Biochemist: The target is a CULT domain-containing protein from Oceanidesulfovibrio, possibly just one domain of it, and the binder is a 92-residue minibinder.

Target: MTFDDQPCAHLRQLLEDADTPTAPPLDDVDYEDETETSDSGGNILRCRSCGHAITKASFRTQKGGRHCHVFCNPSGIVFEIGIFSAAPGAALTGQPSSEFTWFPEHSWRIAVCGSCLVHLGWIWSGPAGMFYGLVLNMLVEDS

Starting design: NFNFKDMNEEELMQFLMLLIYSMKMIIKQFDLFENEEVREAFEDLMEAYENFDPDDEESFEEFMRRLRRLQKIARKLIRKSEGRGKGFFFLQ

Backbone model:
């Protein structure tokens, strides 16, 4: 399905290939969970596009022993995500899907900035609960 | 005010691509491409991307200005449609 072959044909081709919401298999890691919550919450992490508060440093956590994961979807888009236990500033959209899930036994939903609607990552839900994987390039941490 | 000057050219190009991908995904999710104002704003955004020069901060600001305009249009239309069972869900 094509959206008019306009100027930047390679970008439009990438966007067409990326319409499928998919993710490659998980790259497991060997680290222990090193993230601790803090009553101060730590620094705020904001949507890089609009500045809306999304999450905070105290919500960083791990899945498979790692905070940071690198995945490539079937369209060749590479995502570097961080794992968070909560993202109050994100909104969820779409239906839950297990298709091409990066985390076995987990379904995913798309997570967007609650203010400007840019895609920030996914929420993953499974038997042990849920976590967010947020695209780190789409966030900026307050100093 | 968001921080983009800490990015190299490759990171910046990927960031802009992810922003466009993000808008296309939302517009398709809510079936907004039939709205002419949305189509025009999306094409304006694509034009700004095509004219983007990583050495020209004004080209980046023009892209972001057009992105913000498209987002405002989409957000308004999505709010009007929320009573039809489509929308965003915040997990508390």
């Amino acid at each position: 399905m094509t959206f008019d072959d306009q100027p930047c044909a390679h970008l439009r081709q990438l966007l067409e290939d990326a319409d499928t919401p998919t993710a490659p298999p998980l790259d497991d890691v060997d680290y222990e969970d090193e993230t601790e919550t803090s009553d101060s919450g730590g620094n705020i992490l904001r949507c890089r596009s609009c500045g809306h508060a999304i999450t905070k440093a105290s919500f960083r956590t791990q899945k498979g022993g790692r905070h940071c994961h690198v995945f490539c979807n079937p369209s060749g888009i590479v995502f570097e995500i961080g794992i968070f236990s909560a993202a109050p500033g994100a909104a969820l959209t779409g239906q839950p899907s297990s298709e091409f899930t990066w985390f076995p036994e987990h379904s995913w939903r798309i997570a967007v900035c609650g203010s400007c609607l840019v895609h920030l990552g996914w929420i993953w839900s499974g038997p042990a609960g849920m976590f967010y994987g947020l695209v780190l390039n789409m966030l900026v941490e307050d100093s | 005010n968001f921080n983009f000057k800490d990015m190299n050219e490759e990171e910046l190009m990927q960031f802009l691509m992810l922003l466009i991908y993000s808008m296309k995904m939302i517009i398709k999710q809510f079936d907004l491409f039939e709205n002419e104002e949305v189509r025009e704003a999306f094409e304006d955004l694509m034009e700004a991307y095509e004219n983007f020069d990583p050495d020209d901060e004004e080209s980046f600001e023009e892209f972001m200005r057009r992105l913000r305009r498209l987002q405002k249009i989409a957000r308004k239309l999505i709010r009007k449609s929320e009573g039809r069972g489509k929308g965003f869900f915040f997990l508390q």

Where is the site?

Structural biologist: It spans target strands bearing Ile77, Phe79, Ala90 to Thr93, Ile110 and Val112, the loops Arg48 to Gly51 and Gly114 to His119, and helical Met138. All structures and outcomes here are computed, with no affinity measured.

Biochemist: One candidate combines D6L, F15Y and Y21I. The binder's loop residue Asp6 forms a salt bridge with target Arg48. On its first helix, Phe15 contacts target Arg48 and Met138, and Tyr21 target Leu15 and Ala18. Would binding be unaffected?

Structural biologist: No, predicted binding drops sharply. No reliable pose emerges, and no single replacement can be blamed.

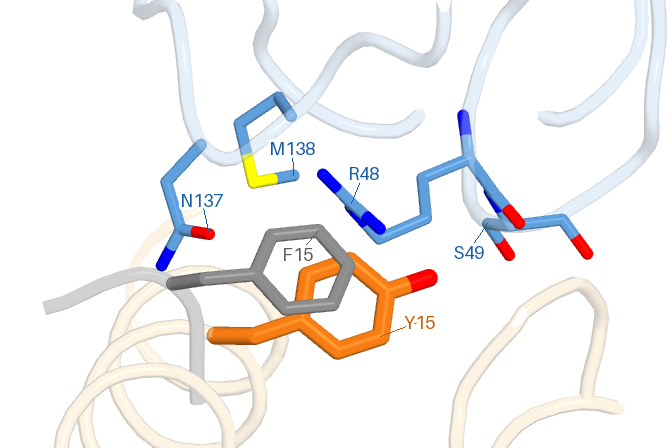
F15Y beside target Arg48, Ser49 and Met138, with the old side chain gray, the new one orange and target residues blue. These views use one predicted model apiece and draw its polar contacts as dashes; the text follows the consensus of the predictions, so the two can differ.

Biochemist: Is K24Q a gain or a loss? Lys24, on the first helix, rests against target Leu15.

Structural biologist: A predicted gain, making this the best design so far. Gln24 only grazes target Leu15, while binder Phe15 picks up target Ser49. Shedding a charge beside a hydrophobic residue may help.

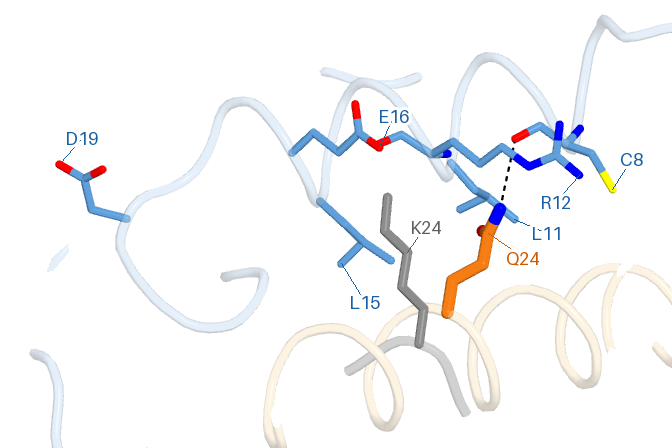
K24Q near target Leu11, Arg12 and Leu15.

Biochemist: Could E50H, F89Y and F90L tighten the hold? Glu50, on the second helix, has no stable contact. In the binder's tail, Phe89 shares a backbone hydrogen bond with target Leu92, and Phe90 meets target Ala90, Ala91 and Gly114.

Structural biologist: No, the predicted hold stays similar, so none is kept. His50 stays unengaged and both new tail residues make only faint contact, suggesting some tolerance there.

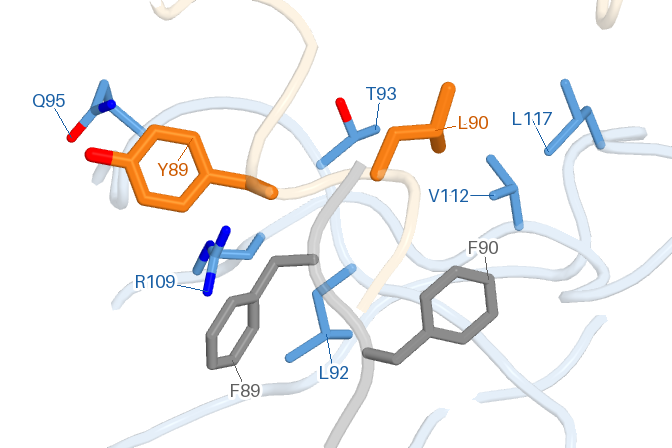
F90L and F89Y near target Leu92, Thr93 and Arg109, with the old binder overlaid on the new pose.

Biochemist: Does G85L push affinity up or down? Loop residue Gly85 has no lasting target contact.

Structural biologist: Down, in the prediction. Leu85 finds no partner, the binder moves, and its Gln71 loses a hydrogen bond to target Cys116. Perhaps the loop needs glycine's flexibility.

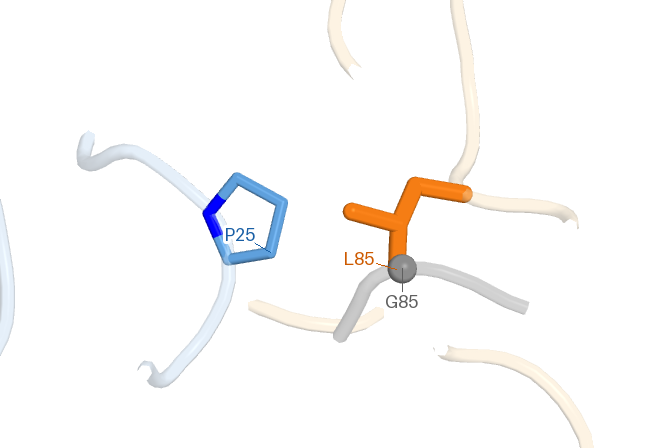
G85L near target Pro25.

Biochemist: Your verdict on F2Y, L18F and L91K: tighter, looser or the same? Loop residue Phe2 touches target Arg46 and Gly51, first-helix Leu18 contacts target Phe79 and Met138, and tail residue Leu91 brushes target Leu92 and Tyr132, among others.

Structural biologist: Much looser, as modelled. In a shifted pose, Tyr2 hydrogen-bonds to target Gly51's backbone, Phe18 trades target Phe79 for His119, and Lys91 disengages. Their effects cannot be separated.

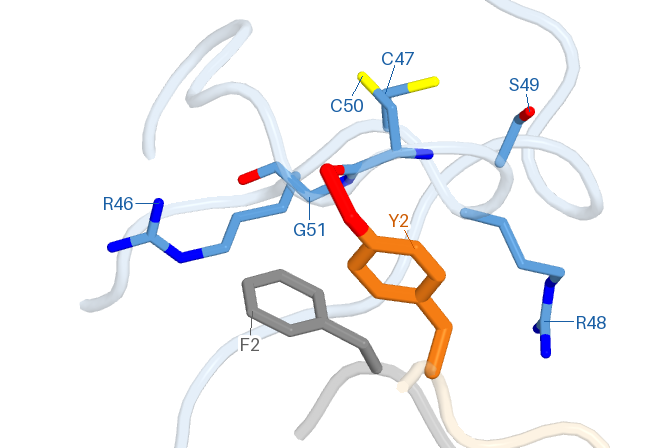
F2Y beside target Arg46, Cys50 and Gly51.

Biochemist: True or false: M46I would outperform the best design so far? Met46, on the second helix, now lacks a consistent contact.

Structural biologist: False, it is predicted to underperform. Ile46 reaches target Leu11 and Arg12, but the binder shifts and its Tyr21 leaves target His119. The new contacts may come at the main site's expense.

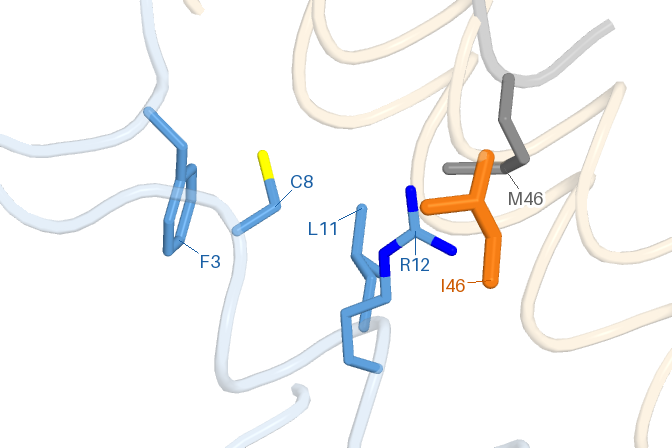
M46I near target Leu11 and Arg12.

Biochemist: Would Q14M, F15Y and R75F leave binding unchanged? First-helix Gln14 hydrogen-bonds to target Val78's backbone, and Phe15 contacts target Arg48, Ser49 and Met138. Third-helix Arg75 hydrogen-bonds to target Ser115's backbone and touches target Leu117.

Structural biologist: No, computed binding falls steeply. Tyr15 gains a hydrogen bond to target Ser49, but Met14 and Phe75 cannot supply the old ones. F15Y has now featured in two large losses, though never alone.

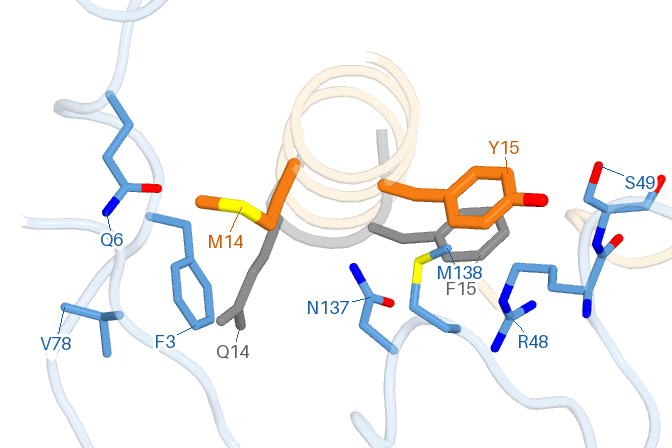
F15Y and Q14M near target Arg48, Ser49, Val78 and Asn137.

Biochemist: Gain or loss for K28G? Lys28, on the first helix, leans on target Leu15.

Structural biologist: Neither is predicted, so lysine stays. Gly28 loses the contact, and in the altered pose binder Gln92 meets target tryptophans, possibly compensating.

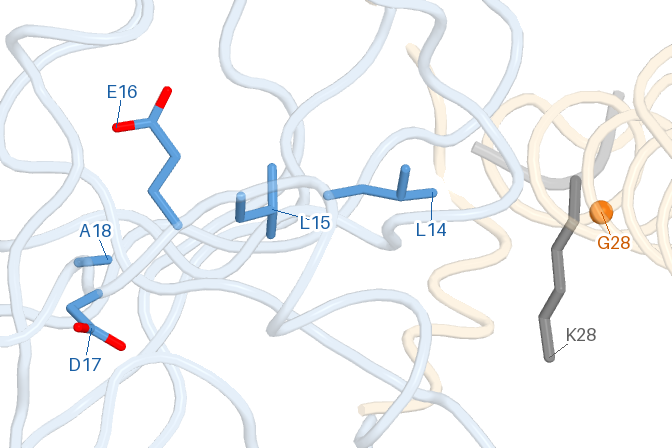
K28G near target Leu15 and Ala18.

Biochemist: Could Y21I alone give a tighter hold? Tyr21 now sits against target Ile77, Phe79 and His119.

Structural biologist: No, a looser one is predicted. Ile21 keeps target Ile77 and adds Leu11, but loses Phe79 and His119. A short, branched side chain probably cannot span those rings.

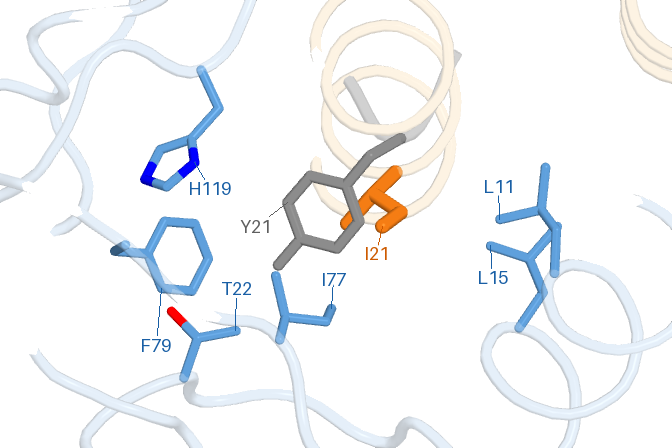
Y21I near target Ile77, Phe79 and His119.

Biochemist: Do N8T, L18Y and F30I move affinity up or down? Loop residue Asn8 has no steady partner, Leu18 contacts target Phe79 and Met138, and first-helix Phe30 skims target Thr93.

Structural biologist: Predicted affinity goes up, and all three join the best design so far. Tyr18 keeps both contacts and hydrogen-bonds to the backbone and side chain of target His119, while Thr8 and Ile30 have no stable partners. The tyrosine hydroxyl is a plausible cause, but no candidate isolates it.

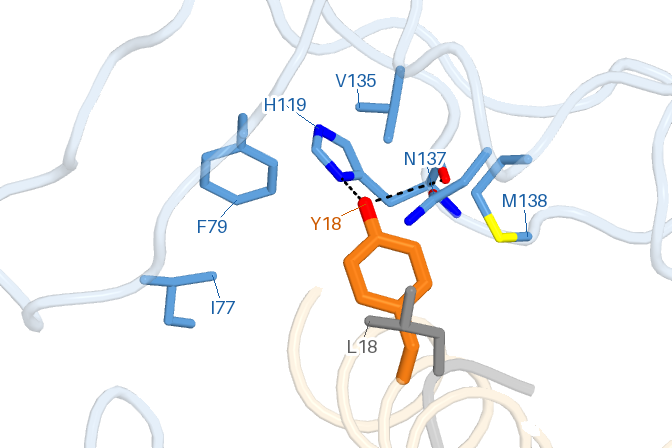
L18Y among target Phe79, His119 and Met138.

Biochemist: Tighter, looser or the same with L19Q? Leu19, on the first helix, lies against target Val118.

Structural biologist: Looser, by prediction. Gln19 hydrogen-bonds to target Ser49 but gives up Val118, and binder Phe15 loses target Arg48. The polar bond seems a poor exchange for hydrophobic packing.

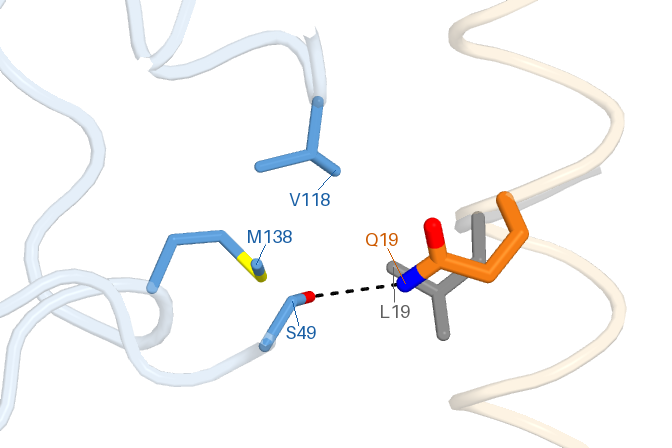
L19Q near target Ser49 and Val118.

Biochemist: True or false: R75K would beat the best design so far? Arg75 hydrogen-bonds to target Tyr31 and the Ser115 backbone, and touches target Leu117.

Structural biologist: False, they tie in the prediction, and arginine stays. Lys75 loses target Tyr31 but preserves the other contacts, so either long, basic side chain seems to serve.

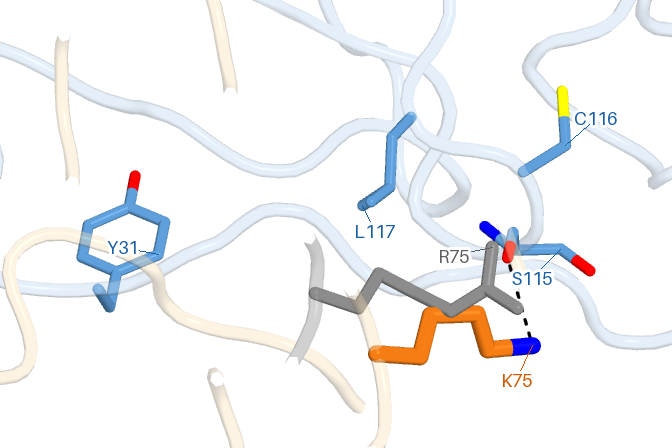
R75K near target Tyr31, Ser115 and Leu117.

Biochemist: Would F2A leave binding unaffected? Phe2 now touches target Arg48, Gly51 and Val140.

Structural biologist: Yes, predicted binding is essentially unchanged, and it is not adopted. Ala2 loses those contacts, so the ring appears dispensable.

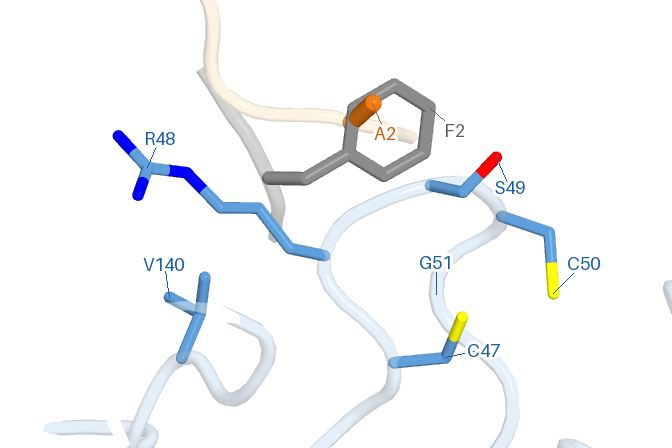
F2A near target Arg48, Gly51 and Val140.

Biochemist: Are M46F, Q71K and Q92Y a gain or a loss? Met46 and terminal Gln92 lack steady contacts, while third-helix Gln71 touches target Cys116 and hydrogen-bonds to its backbone.

Structural biologist: A large predicted loss, with no trustworthy pose. Disturbing that hydrogen bond could matter, but so could either added ring.

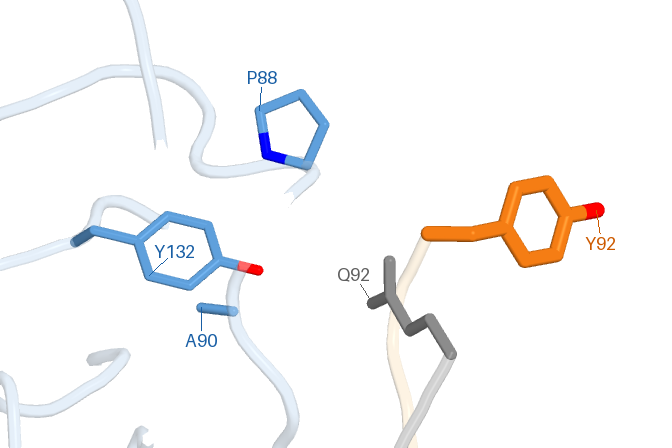
Q92Y near target Pro88, Ala90 and Tyr132, with the variant overlaid on the earlier design's pose.

Biochemist: Could F2E, Y49M and L91V strengthen the hold? Phe2 has those same contacts, second-helix Tyr49 grazes target Cys8, and Leu91 brushes target Ala91, Gly114 and Leu117.

Structural biologist: No, the modelled hold is similar, so none carries forward. All three new residues lack stable contacts, suggesting the old ones contribute little.

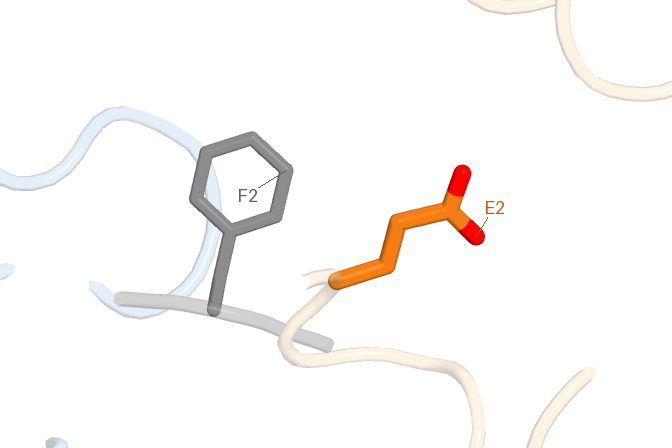
F2E, with the old binder overlaid on the new pose and no target residue close enough to draw.

Biochemist: Up or down for A74K? Ala74, on the third helix, lightly touches target Leu117.

Structural biologist: Far down, as computed. Lys74 finds no partner, the pose changes, and binder Tyr18 loses both hydrogen bonds to target His119. A long, charged side chain probably fits badly beside that leucine.

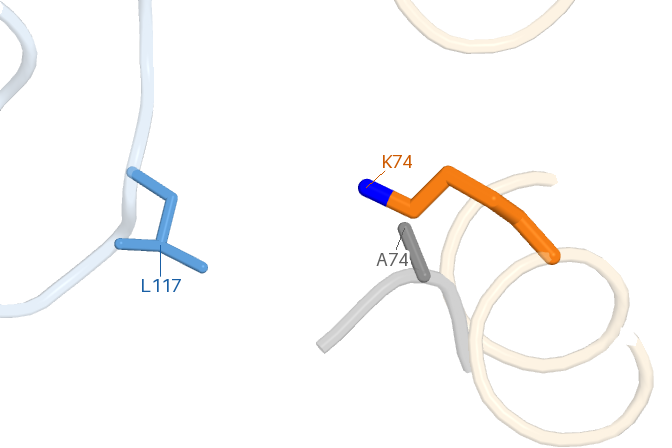
A74K beside target Leu117.

Biochemist: Your verdict on L19Y? Leu19 still rests on target Val118.

Structural biologist: Predicted binding is much looser. Tyr19 keeps that contact and hydrogen-bonds to target Ser49, but binder Phe15 loses Ser49 and binder Met23 loses Val118. Like glutamine, tyrosine may unsettle its neighbours by reaching for the serine.

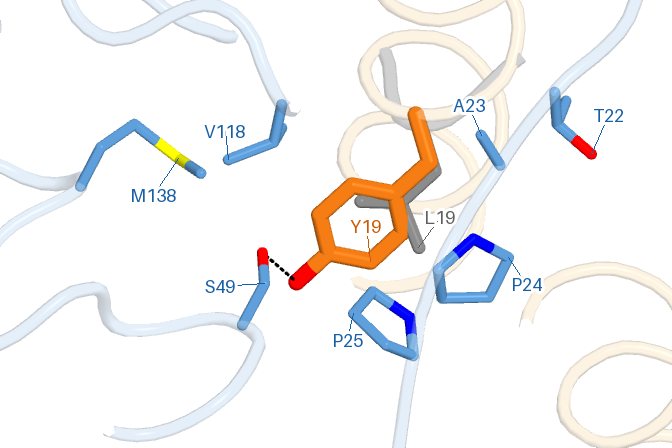
L19Y near target Ser49 and Val118, with the old binder overlaid on the new pose.

Biochemist: True or false: E43S would outperform the best design so far? Glu43, on the second helix, now has no persistent contact.

Structural biologist: False, a tie is predicted, and glutamate stays. Ser43 is equally unengaged, consistent with a peripheral position.

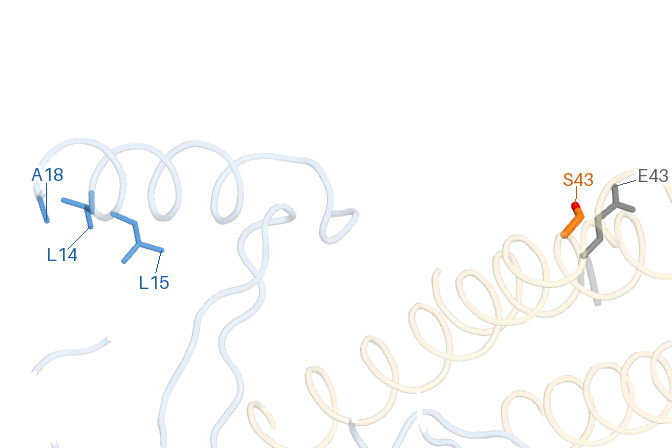
E43S near target Leu14, Leu15 and Ala18.

Biochemist: Would F2V leave binding as it is? Phe2 still meets target Arg48, Gly51 and Val140.

Structural biologist: No, predicted binding rises, and valine is kept. Val2 touches target Ser49 and, as the binder shifts, its Tyr21, Lys28 and Gln29 reach target His119, Asp4 and Ile110, respectively. Since alanine only ties, valine may help by being compact yet large enough to make contact.

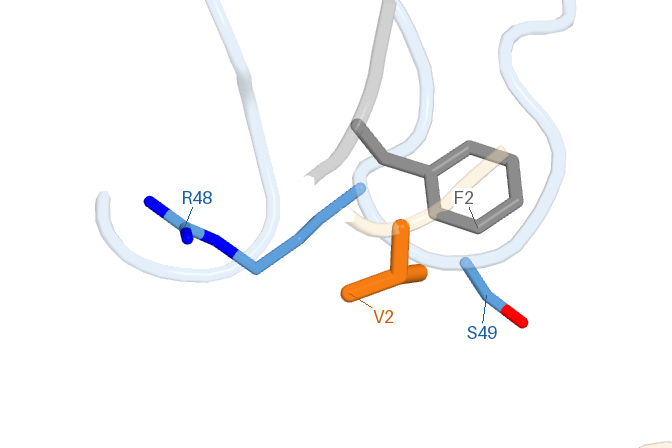
F2V beside target Arg48 and Ser49.

Biochemist: Which design is best overall?

Structural biologist: That one, carrying F2V, N8T, L18Y, K24Q and F30I. It is predicted to bind far better than the start, with a confidently modelled interface.

Final design: NVNFKDMTEEELMQFLMYLIYSMQMIIKQIDLFENEEVREAFEDLMEAYENFDPDDEESFEEFMRRLRRLQKIARKLIRKSEGRGKGFFFLQ

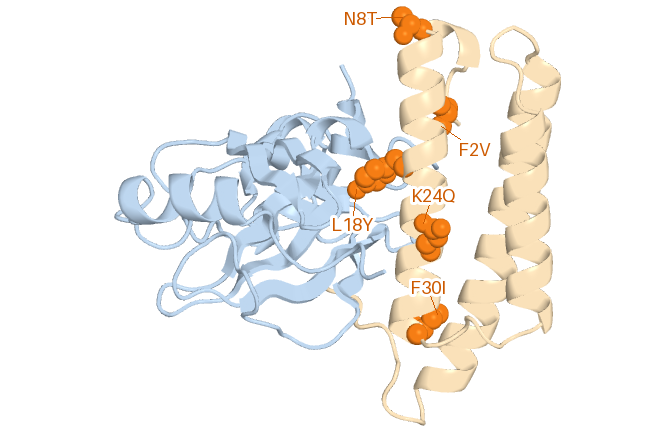
The final complex, with the target pale blue, the binder pale orange and side chains that differ from the start as orange spheres.

Biochemist: So what does this target want from a binder?

Structural biologist: The predictions favor a largely hydrophobic first helix: Phe15 against target Arg48, Ser49 and Met138, Leu19 against target Val118, and tyrosines at 18 and 21 against target Phe79 and His119. Binder Tyr18 and Ser22 hydrogen-bond to that histidine, although Tyr18's benefit is seen only alongside other replacements.

On the third helix, they favor keeping Gln71 and a basic residue at 75 to hydrogen-bond with the target's Cys116 and Ser115 backbone, with small Ala74 between them. The binder's tail lies along the target strand around Leu92 and tolerates some change. Valine is preferred at binder position 2, and neutral glutamine at 24.

They disfavor glutamine or tyrosine at binder position 19, isoleucine at 21 or 46, lysine at 74 and leucine at 85. An added contact is no guarantee of better predicted binding when it disturbs the packing around target Val118 and His119.